Design review: a nanobody against a transglycosylase from Virgibacillus

The target was a transglycosylase from Virgibacillus, and the chain used here may be only one domain of it. The binder was a nanobody of 120 residues. All of the structures, and every claim about stronger or weaker binding, came from computer prediction; nothing was measured at the bench. Whether any of these designs truly binds is unknown.

Target sequence: MNEPIMCDKCSNTFVIQLQEKKHGKGITETYFTCPHCNEHYTSYATDADIRRKQREIKKMYETLPNITDRKQYSKTLEKIHNKKSNLDPKMIELKNKI

Starting binder sequence: QVQLQESGGGLVQAGGSLRLSCAASGSIFRIIRSGWYRQAPGKEREQVAGITSSGITNYADSVKGRFTISRDNDTVYLQMNSLKPEDTAVYYCAARAVDLGLPLEPETYWGQGTQVTVSS

This is the structural model for those sequences.
């Protein structure tokens, strides 16, 4: 998906190029800008705590190939889902603070 | 796992209207952009319309003024007015998104497609 979009501020078209900005306190924002008028569009943000939890979830995913019991496999997937859903409100709150 | 499901396709006469819907389910993610694509037999898949999470839209020249993309939370719509026989295609929903529990790089997810047929 690399099709151009039209900026809603200046009406010029551009291709989205994602960029990162560090805000201090371990906060990293992923965003893009209109190259014509510099309008800023935040996609999402993470902090050190969110990234630590993402690594924990990744490690849980990495255990799945070693689980041969169907019930234990399903329970692990459920735990992963719950951990992801706990991240959702944290990421929303973080995006609103920046 | 992220799943996209299209609905609202069908048969319509030229000059008619259809509204397509695309629902995302099965995972927790952040959508960066969504889009509608179409593919007619023997042709390359092409983007028809796109929308960002901020609400910025884009359209193929062939559909400007006739098609409108919109979204409501994680559901994306395509309102198709003044349909022409050349709009006949399979329409696909797509999203570029980041899975909250995986590497931070965005990936593209596709729906299964819905047939739109416009008769003369």
């Amino acid at each position: 998906m690399n099709e151009p979009i039209m900026c809603d501020k200046c009406s010029n078209t551009f291709v989205i190029q994602l960029q990162e900005k560090k805000h201090g306190k371990g906060i990293t924002e992923t965003y893009f800008t209109c190259p014509h008028c510099n309008e800023h569009y935040t996609s999402y943000a993470t902090d050190a705590d969110i990234r630590r939890k993402q690594r924990e979830i990744k490690k849980m995913y990495e255990t799945l190939p070693n689980i041969t019991d169907r019930k234990q496999y399903s329970k692990t997937l459920e735990k992963i889902h719950n951990k992801k859903s706990n991240l959702d409100p944290k990421m929303i709150e973080l995006k609103n603070k920046i | 796992q992220v799943q996209l499901q299209e609905s609202g396709g069908g048969l319509v006469q030229a000059g008619g209207s259809l509204r397509l819907s695309c629902a995302a389910s099965g995972s927790i993610f952040r959508i960066i952009r969504s889009g509608w694509y179409r593919q007619a037999p023997g042709k390359e898949r092409e983007q028809v319309a796109g929308i960002t999470s901020s609400g910025i839209t884009n359209y193929a020249d062939s559909v400007k003024g006739r098609f409108t993309i919109s979204r409501d939370n994680d559901t994306v719509y395509l309102q198709m007015n003044s349909l022409k026989p050349e709009d006949t295609a399979v329409y696909y929903c797509a999203a570029r998104a980041v899975d909250l529990g995986l590497p931070l790089e965005p990936e593209t997810y596709w729906g299964q497609g819905t047939q739109v047929t416009v008769s003369s």

Residue numbers count straight along each chain, so the binder's numbers do not follow an antibody numbering scheme.

In the starting model, the nanobody sat across three parts of the target. The first was the target's N-terminal stretch. There, binder Ile56, Thr52 and Asn58 in CDR2 lay against target Ile5, while framework residues Tyr37 and Gln47 hydrogen-bonded to target Glu3. The second was a sheet surface that included target Tyr41 and Tyr44, with Leu18 in a nearby loop. Binder Ile32 in CDR1 and Pro106 in CDR3 touched Leu18. The third was a helical face carrying charged residues, where binder Arg30 paired with target Asp88 and binder Asp99 paired with target Lys84. The site therefore offered greasy patches and charged groups side by side. Each mutant below carried one change, made on the best design at that point, called the baseline.

1. Thr52 to Phe, in CDR2. Predicted effect on target engagement: greatly reduced relative to the baseline, which stayed as it was. Thr52 was a small side chain resting against target Ile5. With Phe there, the model did not settle on a placement it could trust, so no new contacts can be read. Phe is much larger than Thr, and the likeliest reason is that this tight spot had no room for the added bulk.

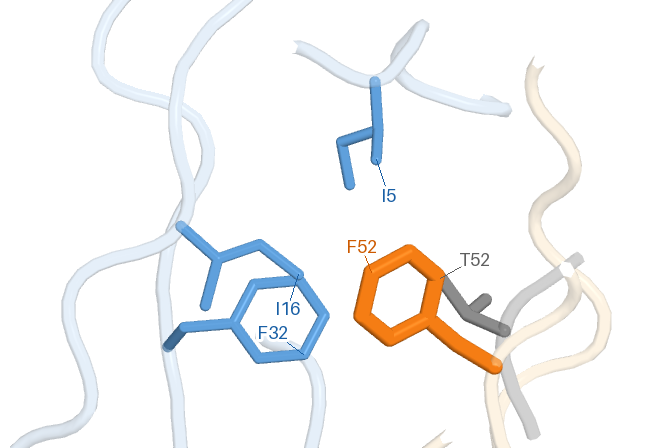
Close-up of Thr52 to Phe, with the old side chain in gray, the new one in orange and target residues Ile5, Ile16 and Phe32 in blue. Dashes in these pictures mark polar contacts in a single prediction; the text follows the consensus of the predictions, so the two can differ.

2. With Arg30 changed to Ile in CDR1, binding was predicted to go down, by a plain margin, and the change was not kept. In the baseline, Arg30 formed a salt bridge with target Asp88, and its side chain also hydrogen-bonded to that residue's backbone. The Ile mutant gave no dependable pose. Ile carries no charge and cannot hydrogen-bond through its side chain, so losing the partner for Asp88 probably explains the drop.

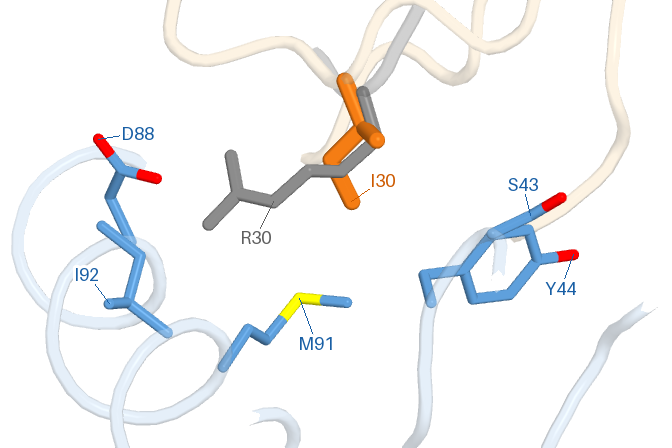
Close-up of Arg30 to Ile, with the variant laid onto the earlier design's pose near target residues Tyr44, Asp88 and Met91.

3. For binding to the target, Ile56 to Leu in CDR2 was predicted to be strongly beneficial, and Leu56 was carried into the baseline. Ile56 had rested against target Ile5, Met6, Asp8 and Tyr41. Leu56 kept Ile5, Asp8 and Tyr41, gave up Met6 and reached Phe32. Next door, Thr57 gained a backbone-to-backbone hydrogen bond with Met6. Leu and Ile are equally greasy and differ only in where they branch, so the gain probably came from a better fit of shape against this patch.

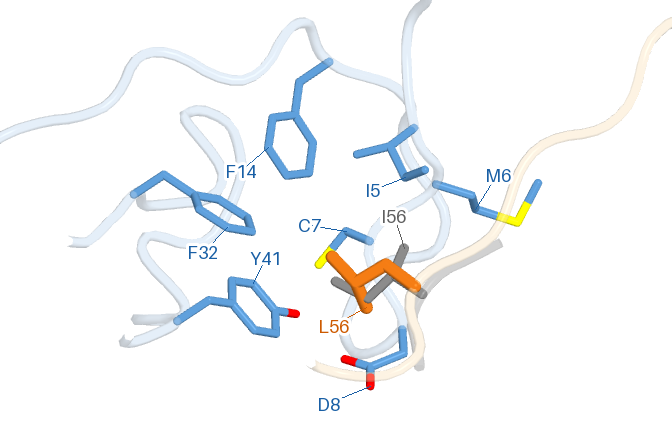
Close-up of Ile56 to Leu beside target residues Ile5, Asp8, Phe32 and Tyr41.

4. The change modeled next was Pro106 to Arg, in CDR3, and it appeared to impair predicted binding badly. The baseline kept Pro106. That residue had only light contact with target Leu18 and Tyr44, so little direct contact was at stake. The Arg mutant produced no pose worth reading. A plausible reason is that a long, charged side chain suited neither the space nor the largely nonpolar surroundings there.

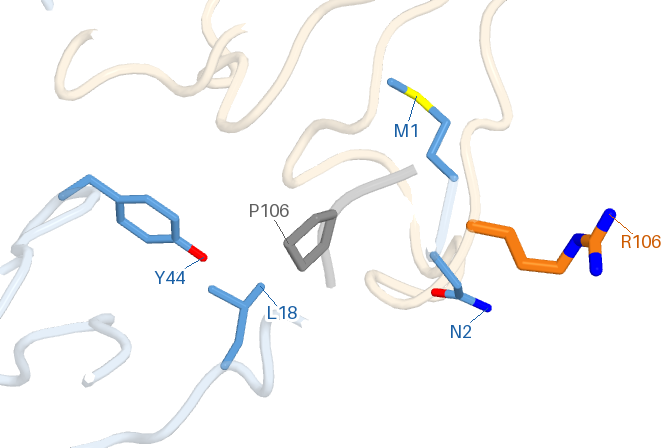
Close-up of Pro106 to Arg, with the variant laid onto the earlier design's pose near target residues Met1, Leu18 and Tyr44.

5. According to the prediction, Thr52 to Gln made the binder much worse at holding the target, and the baseline again kept Thr52. This was the same CDR2 position that had been changed to Phe, still lying against target Ile5. Gln is polar where Phe is aromatic, yet this model also failed to give a reliable arrangement. What the two replacements share is greater size than Thr, which points to a limit on bulk here.

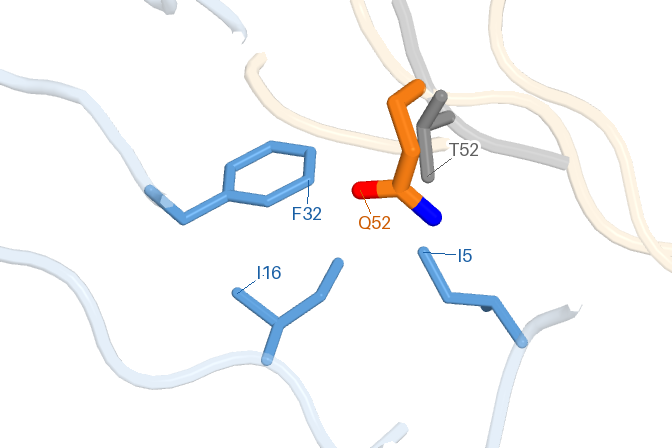
Close-up of Thr52 to Gln beside target residues Ile5, Ile16 and Phe32.

6. If Leu56 to Val were tested, it would be expected to come out far behind the baseline, so Leu56 stayed. This mutant did give a readable interface. Val56 still touched target Ile5 and Tyr41 but no longer met Asp8 or Phe32. Two contacts elsewhere also went: the hydrogen bond from the Arg30 side chain to the backbone of Asp88, and the backbone pairing of Thr57 with Met6. Val is greasy but shorter than Leu, and the missing reach probably cost the contact with Phe32.

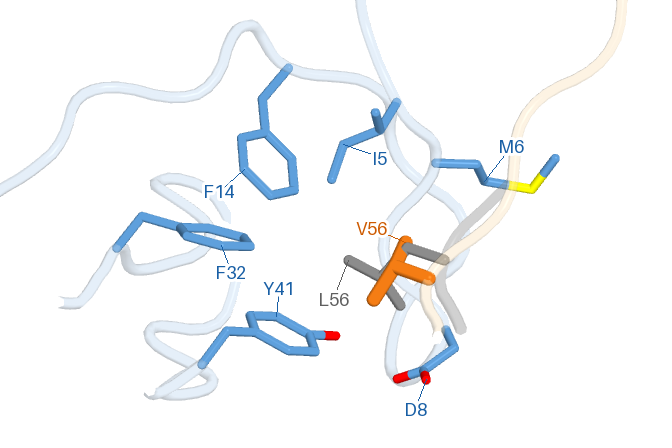
Close-up of Leu56 to Val beside target residues Ile5, Asp8, Phe32 and Tyr41.

7. Arg30 to Ile, now on the baseline with Leu56. Predicted effect on target engagement: greatly reduced relative to that baseline, and Arg30 was retained. Arg30 still had both its salt bridge with target Asp88 and its hydrogen bond to the Asp88 backbone. Once more the Ile version yielded no pose that could be trusted. The improved CDR2 did not make up for the change, which fits the earlier inference that Asp88 called for a positive partner.

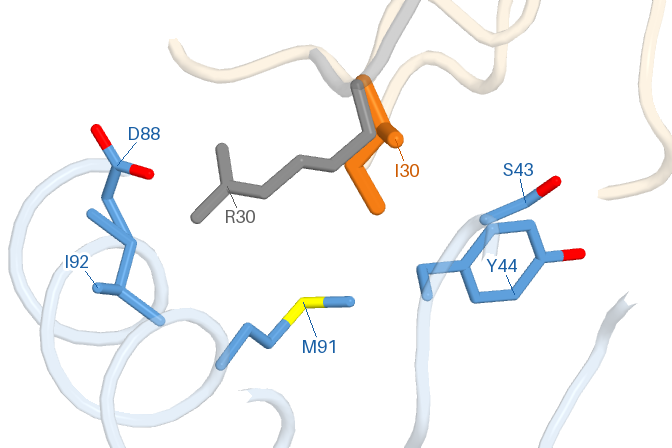
Close-up of Arg30 to Ile in the Leu56 background, with the variant laid onto the earlier design's pose near target residues Tyr44, Asp88 and Met91.

8. With Thr57 changed to Pro in CDR2, binding was predicted to go down by a large margin, and the baseline was left alone. Thr57 had been joined to target Met6 by a hydrogen bond between the two backbones. Pro57 lost that bond and kept only a slight touch on Met6, although neighboring Thr52 gained contact with Phe32. Pro restricts the backbone far more than Thr does, which may be why the pairing with Met6 could not be held.

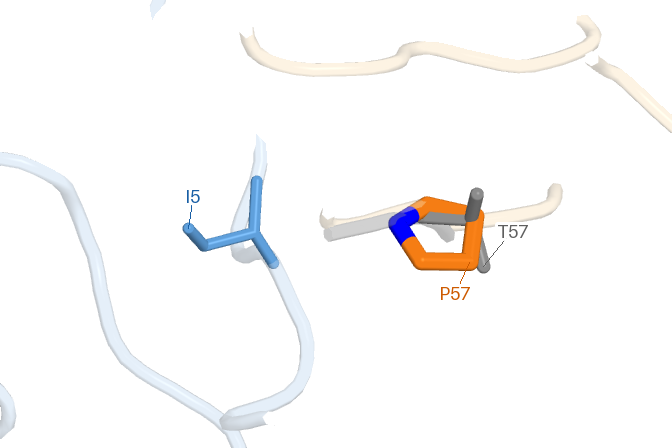
Close-up of Thr57 to Pro, with target residue Ile5 drawn.

9. For binding to the target, Arg33 to Gln in CDR1 was predicted to be roughly inconsequential, and the baseline kept Arg33. The Arg had rested against target Met1 and Ile16, and its side chain hydrogen-bonded to the backbone of Glu3. Gln33 kept only Met1. Elsewhere, Arg96 gained Leu18 and the Thr108 side chain gained a hydrogen bond to the backbone of Met1, while Ile28 and Leu100 left Asp88 and Pro103 left Lys58. Gains and losses may simply have offset each other.

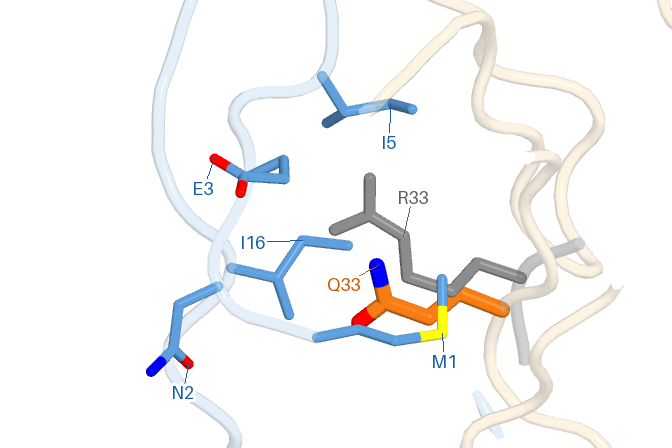
Close-up of Arg33 to Gln beside target residues Met1, Glu3 and Ile16.

10. The next change modeled was Ser27 to Gly, in CDR1, and it appeared to leave predicted binding about where it was. The baseline was not updated. Ser27 had hydrogen-bonded to target Lys84, and Gly, with no side chain to offer, made no lasting contact. Leu100 also lost its backbone hydrogen bond to Gln54 and its contact with Asp88. The contacts alone do not explain why these losses cost so little; perhaps they contributed little to begin with.

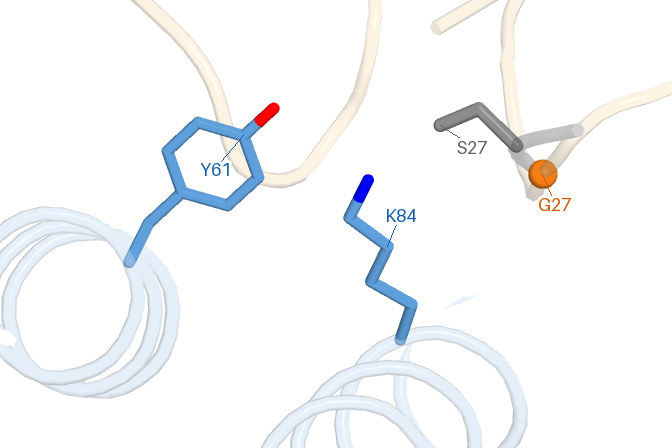
Close-up of Ser27 to Gly beside target residues Tyr61 and Lys84.

11. According to the prediction, Thr57 to Asn made the binder no better or worse, to a close approximation, at holding the target, so Thr57 stayed in the baseline. The key contact at this CDR2 position was the backbone pairing with target Met6, and Asn57 preserved it. That fits the idea that the backbone, more than the side chain, did the work here: Asn kept the bond, whereas Pro had lost it.

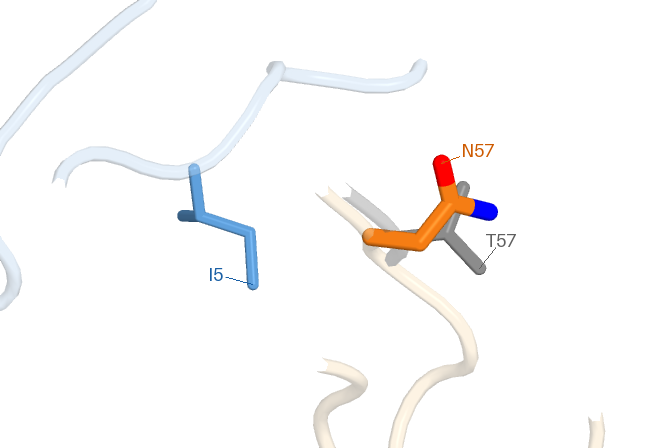
Close-up of Thr57 to Asn, with target residue Ile5 drawn.

12. If Ile32 to Leu were tested, it would be expected to come out about level with the baseline, which was kept. Ile32, in CDR1, lay against target Leu18 and Tyr44; Leu32 held on to Tyr44 only. Nearby, Phe29 picked up Tyr44, Thr46 and Gln54, while Ser27 lost its hydrogen bond to Lys84 and Ile28 moved off Lys84 and Ser85. Both side chains are greasy and similar in size, so a near-even result was chemically reasonable.

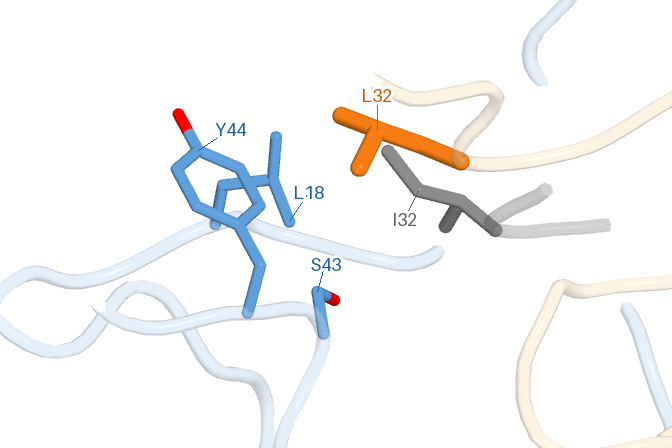
Close-up of Ile32 to Leu beside target residues Leu18, Ser43 and Tyr44.

13. Arg33 to Glu, in CDR1. Predicted effect on target engagement: greatly reduced relative to the baseline, which kept its Arg. The nanobody took up a different pose, and Glu33 had no steady contact with the target. Arg33 had sat beside target Glu3, so a negative side chain there would probably be repelled. Neutral Gln had been tolerated at the same position, which suggests that the problem was the negative charge, not merely the loss of Arg.

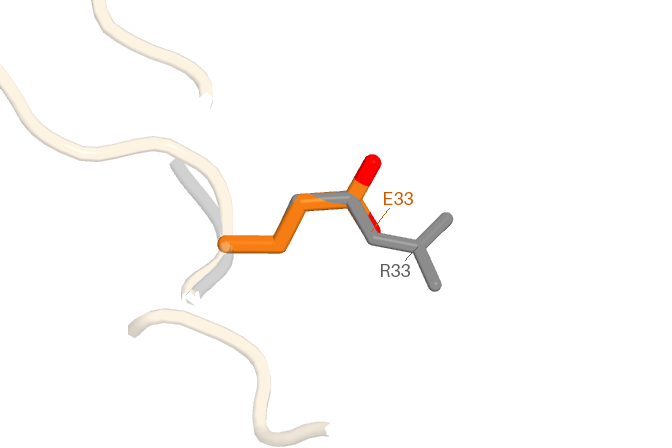
Close-up of Arg33 to Glu, with the old binder laid onto the new pose and no target residue close enough to be drawn.

14. With Leu56 changed to Thr in CDR2, binding was predicted to go down sharply, and Leu56 remained. The Leu had been in contact with target Ile5, Asp8, Phe32 and Tyr41. The Thr mutant gave no pose firm enough to show what replaced them. Thr is both shorter and more polar than Leu, so it was probably a poor match for a mostly greasy patch.

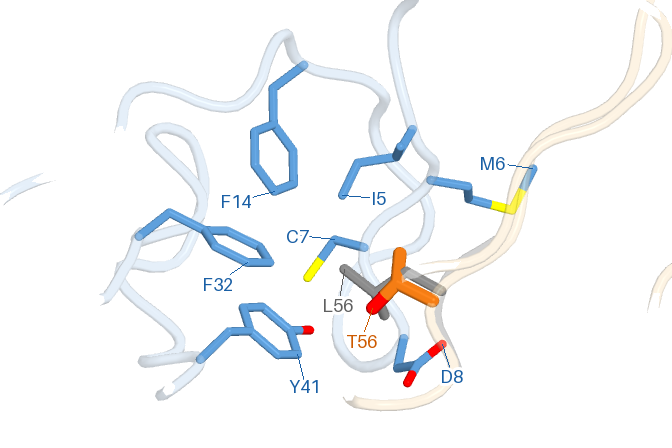
Close-up of Leu56 to Thr beside target residues Ile5, Asp8, Phe32 and Tyr41.

15. For binding to the target, Leu56 to Lys was predicted to be severely harmful, and the baseline did not change. Lys is long enough to reach across the same patch of Ile5, Asp8, Phe32 and Tyr41, but its end is charged. The model could not place this mutant with confidence. Length alone was evidently not enough, and burying a charge among greasy and aromatic neighbors was the likely cost, even with Asp8 close by.

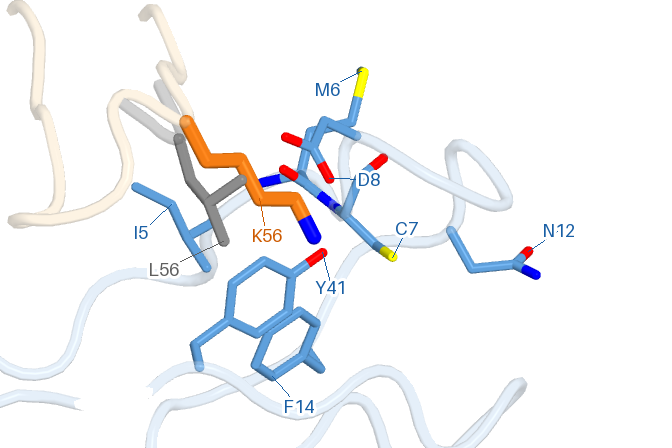
Close-up of Leu56 to Lys, with the variant laid onto the earlier design's pose near target residues Ile5, Asp8 and Tyr41.

16. The change modeled here was Ser34 to Asn, at the end of CDR1, and it appeared to enhance predicted binding by a plain margin. Asn34 joined Leu56 in the baseline. Neither Ser34 nor Asn34 did more than brush target Met1, so direct contact does not explain the gain. The whole pose shifted, however. Ser27 moved from Lys84 to Tyr61, Phe29 reached Ile57, and the Arg30 side chain hydrogen-bonded to Gln54, while Ile28 left Lys84 and Ser85. The benefit may have come through that shift.

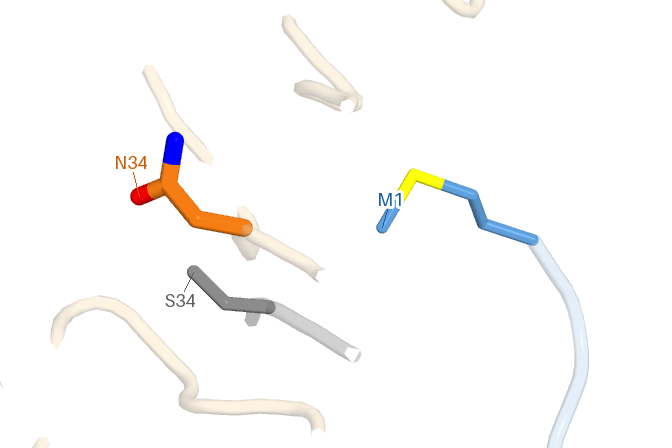
Close-up of Ser34 to Asn, with target residue Met1 drawn.

17. According to the prediction, Thr52 to Phe, now alongside Leu56 and Asn34, made the binder much worse at holding the target. The baseline kept Thr52, which by this stage rested against both target Ile5 and Phe32. Having an aromatic neighbor in Phe32 did not rescue the Phe mutant, which again had no trustworthy pose. Excess size remained the simplest explanation.

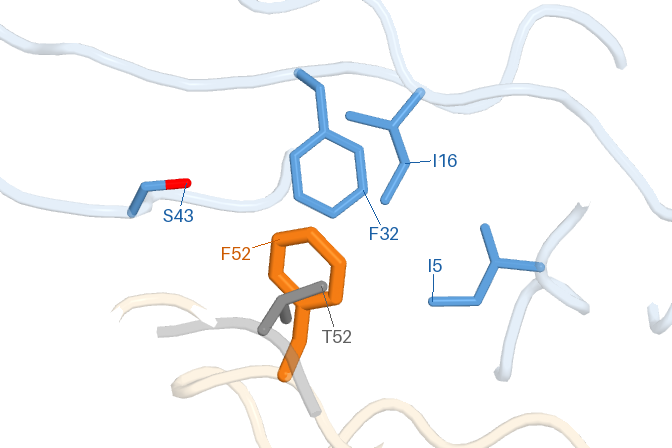
Close-up of Thr52 to Phe in the Leu56 and Asn34 background, beside target residues Ile5, Ile16, Phe32 and Ser43.

18. If Thr108 to Ser were tested, it would be expected to come out ahead of the baseline, by a plain margin, and Ser108 was carried forward. Thr108, in CDR3, had lain against target Met1; Ser108 scarcely met it. Framework Trp110 took up contact with Met1 instead, while Arg33 gave up its own packing there. Ser is smaller than Thr by one methyl group, and that trimming may have let the large aromatic Trp110 reach Met1.

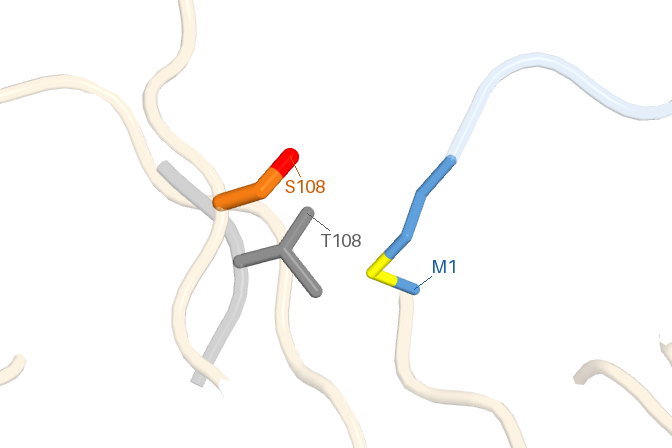
Close-up of Thr108 to Ser, with target residue Met1 drawn.

19. Ile32 to Lys, in CDR1. Predicted effect on target engagement: greatly reduced relative to the baseline, which kept Ile32. The Ile had been seated against target Leu18 and Tyr44. The Lys mutant gave no reliable pose. Leu had been tolerated here, so the position accepted a change of greasy shape; a positive charge set against these two residues was probably what it could not accept.

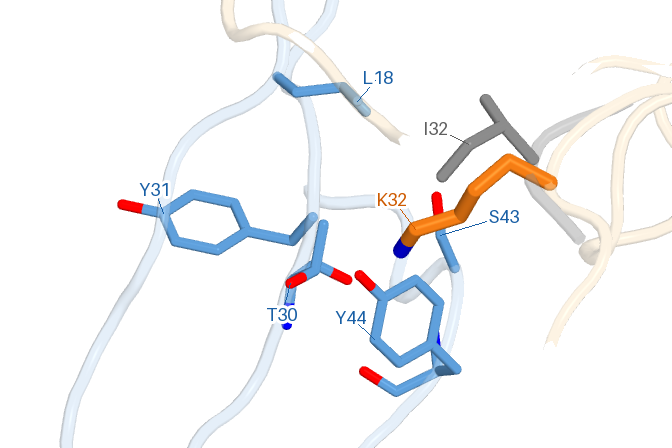
Close-up of Ile32 to Lys, with the variant laid onto the earlier design's pose near target residues Leu18, Thr30 and Tyr44.

The best design overall was therefore the one carrying Ile56 to Leu, Ser34 to Asn and Thr108 to Ser. It was predicted to bind far better than the starting nanobody, with a confidently modeled interface.

Final binder sequence: QVQLQESGGGLVQAGGSLRLSCAASGSIFRIIRNGWYRQAPGKEREQVAGITSSGLTNYADSVKGRFTISRDNDTVYLQMNSLKPEDTAVYYCAARAVDLGLPLEPESYWGQGTQVTVSS

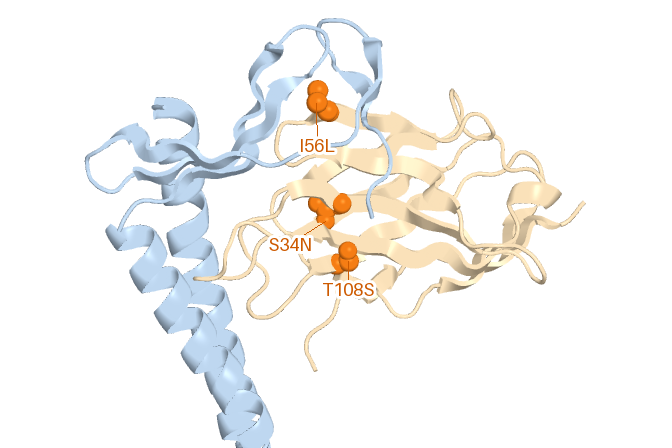
The whole final complex, with the target in pale blue, the binder in pale orange and the side chains that differ from the start, at positions 34, 56 and 108, as orange spheres.

What this target wanted from a binder, as far as the predictions go, was a greasy, well-fitted CDR2 centered on position 56. Leu was favored there, against target Ile5, Asp8, Phe32 and Tyr41. Ile was predicted to be much weaker, and shorter, polar or charged replacements also fell far behind. Beside it, position 52 favored a small side chain such as Thr, since both larger ones tried were strongly disfavored. Position 57 favored a residue that keeps its backbone bond to Met6: Thr and Asn did, and Pro did not.

In CDR1, position 32 favored a greasy side chain, either Ile or Leu, against Leu18 and Tyr44, and Lys was to be avoided. Position 30 favored Arg over Ile. Its partner was Asp88 when that comparison was made and Gln54 in the final model, where the swap was not repeated. Position 33 tolerated Arg or neutral Gln, but a negative charge near Glu3 was strongly disfavored. Position 27 mattered little when Ser was compared with Gly, although that was before the pose shifted.

Asn34 and Ser108 were each favored in a single comparison, and their benefits seemed to act through neighboring contacts, so those lessons are less certain. At position 106, Pro was favored over Arg. Several other contacts in the final model were never varied and deserve care: Tyr37 with Glu3, Asp99 with Lys58, and Leu104 with Leu18 and Thr30. Binder Asp74 sat near target Asp88, a pairing of like charges that general chemistry would advise against reinforcing.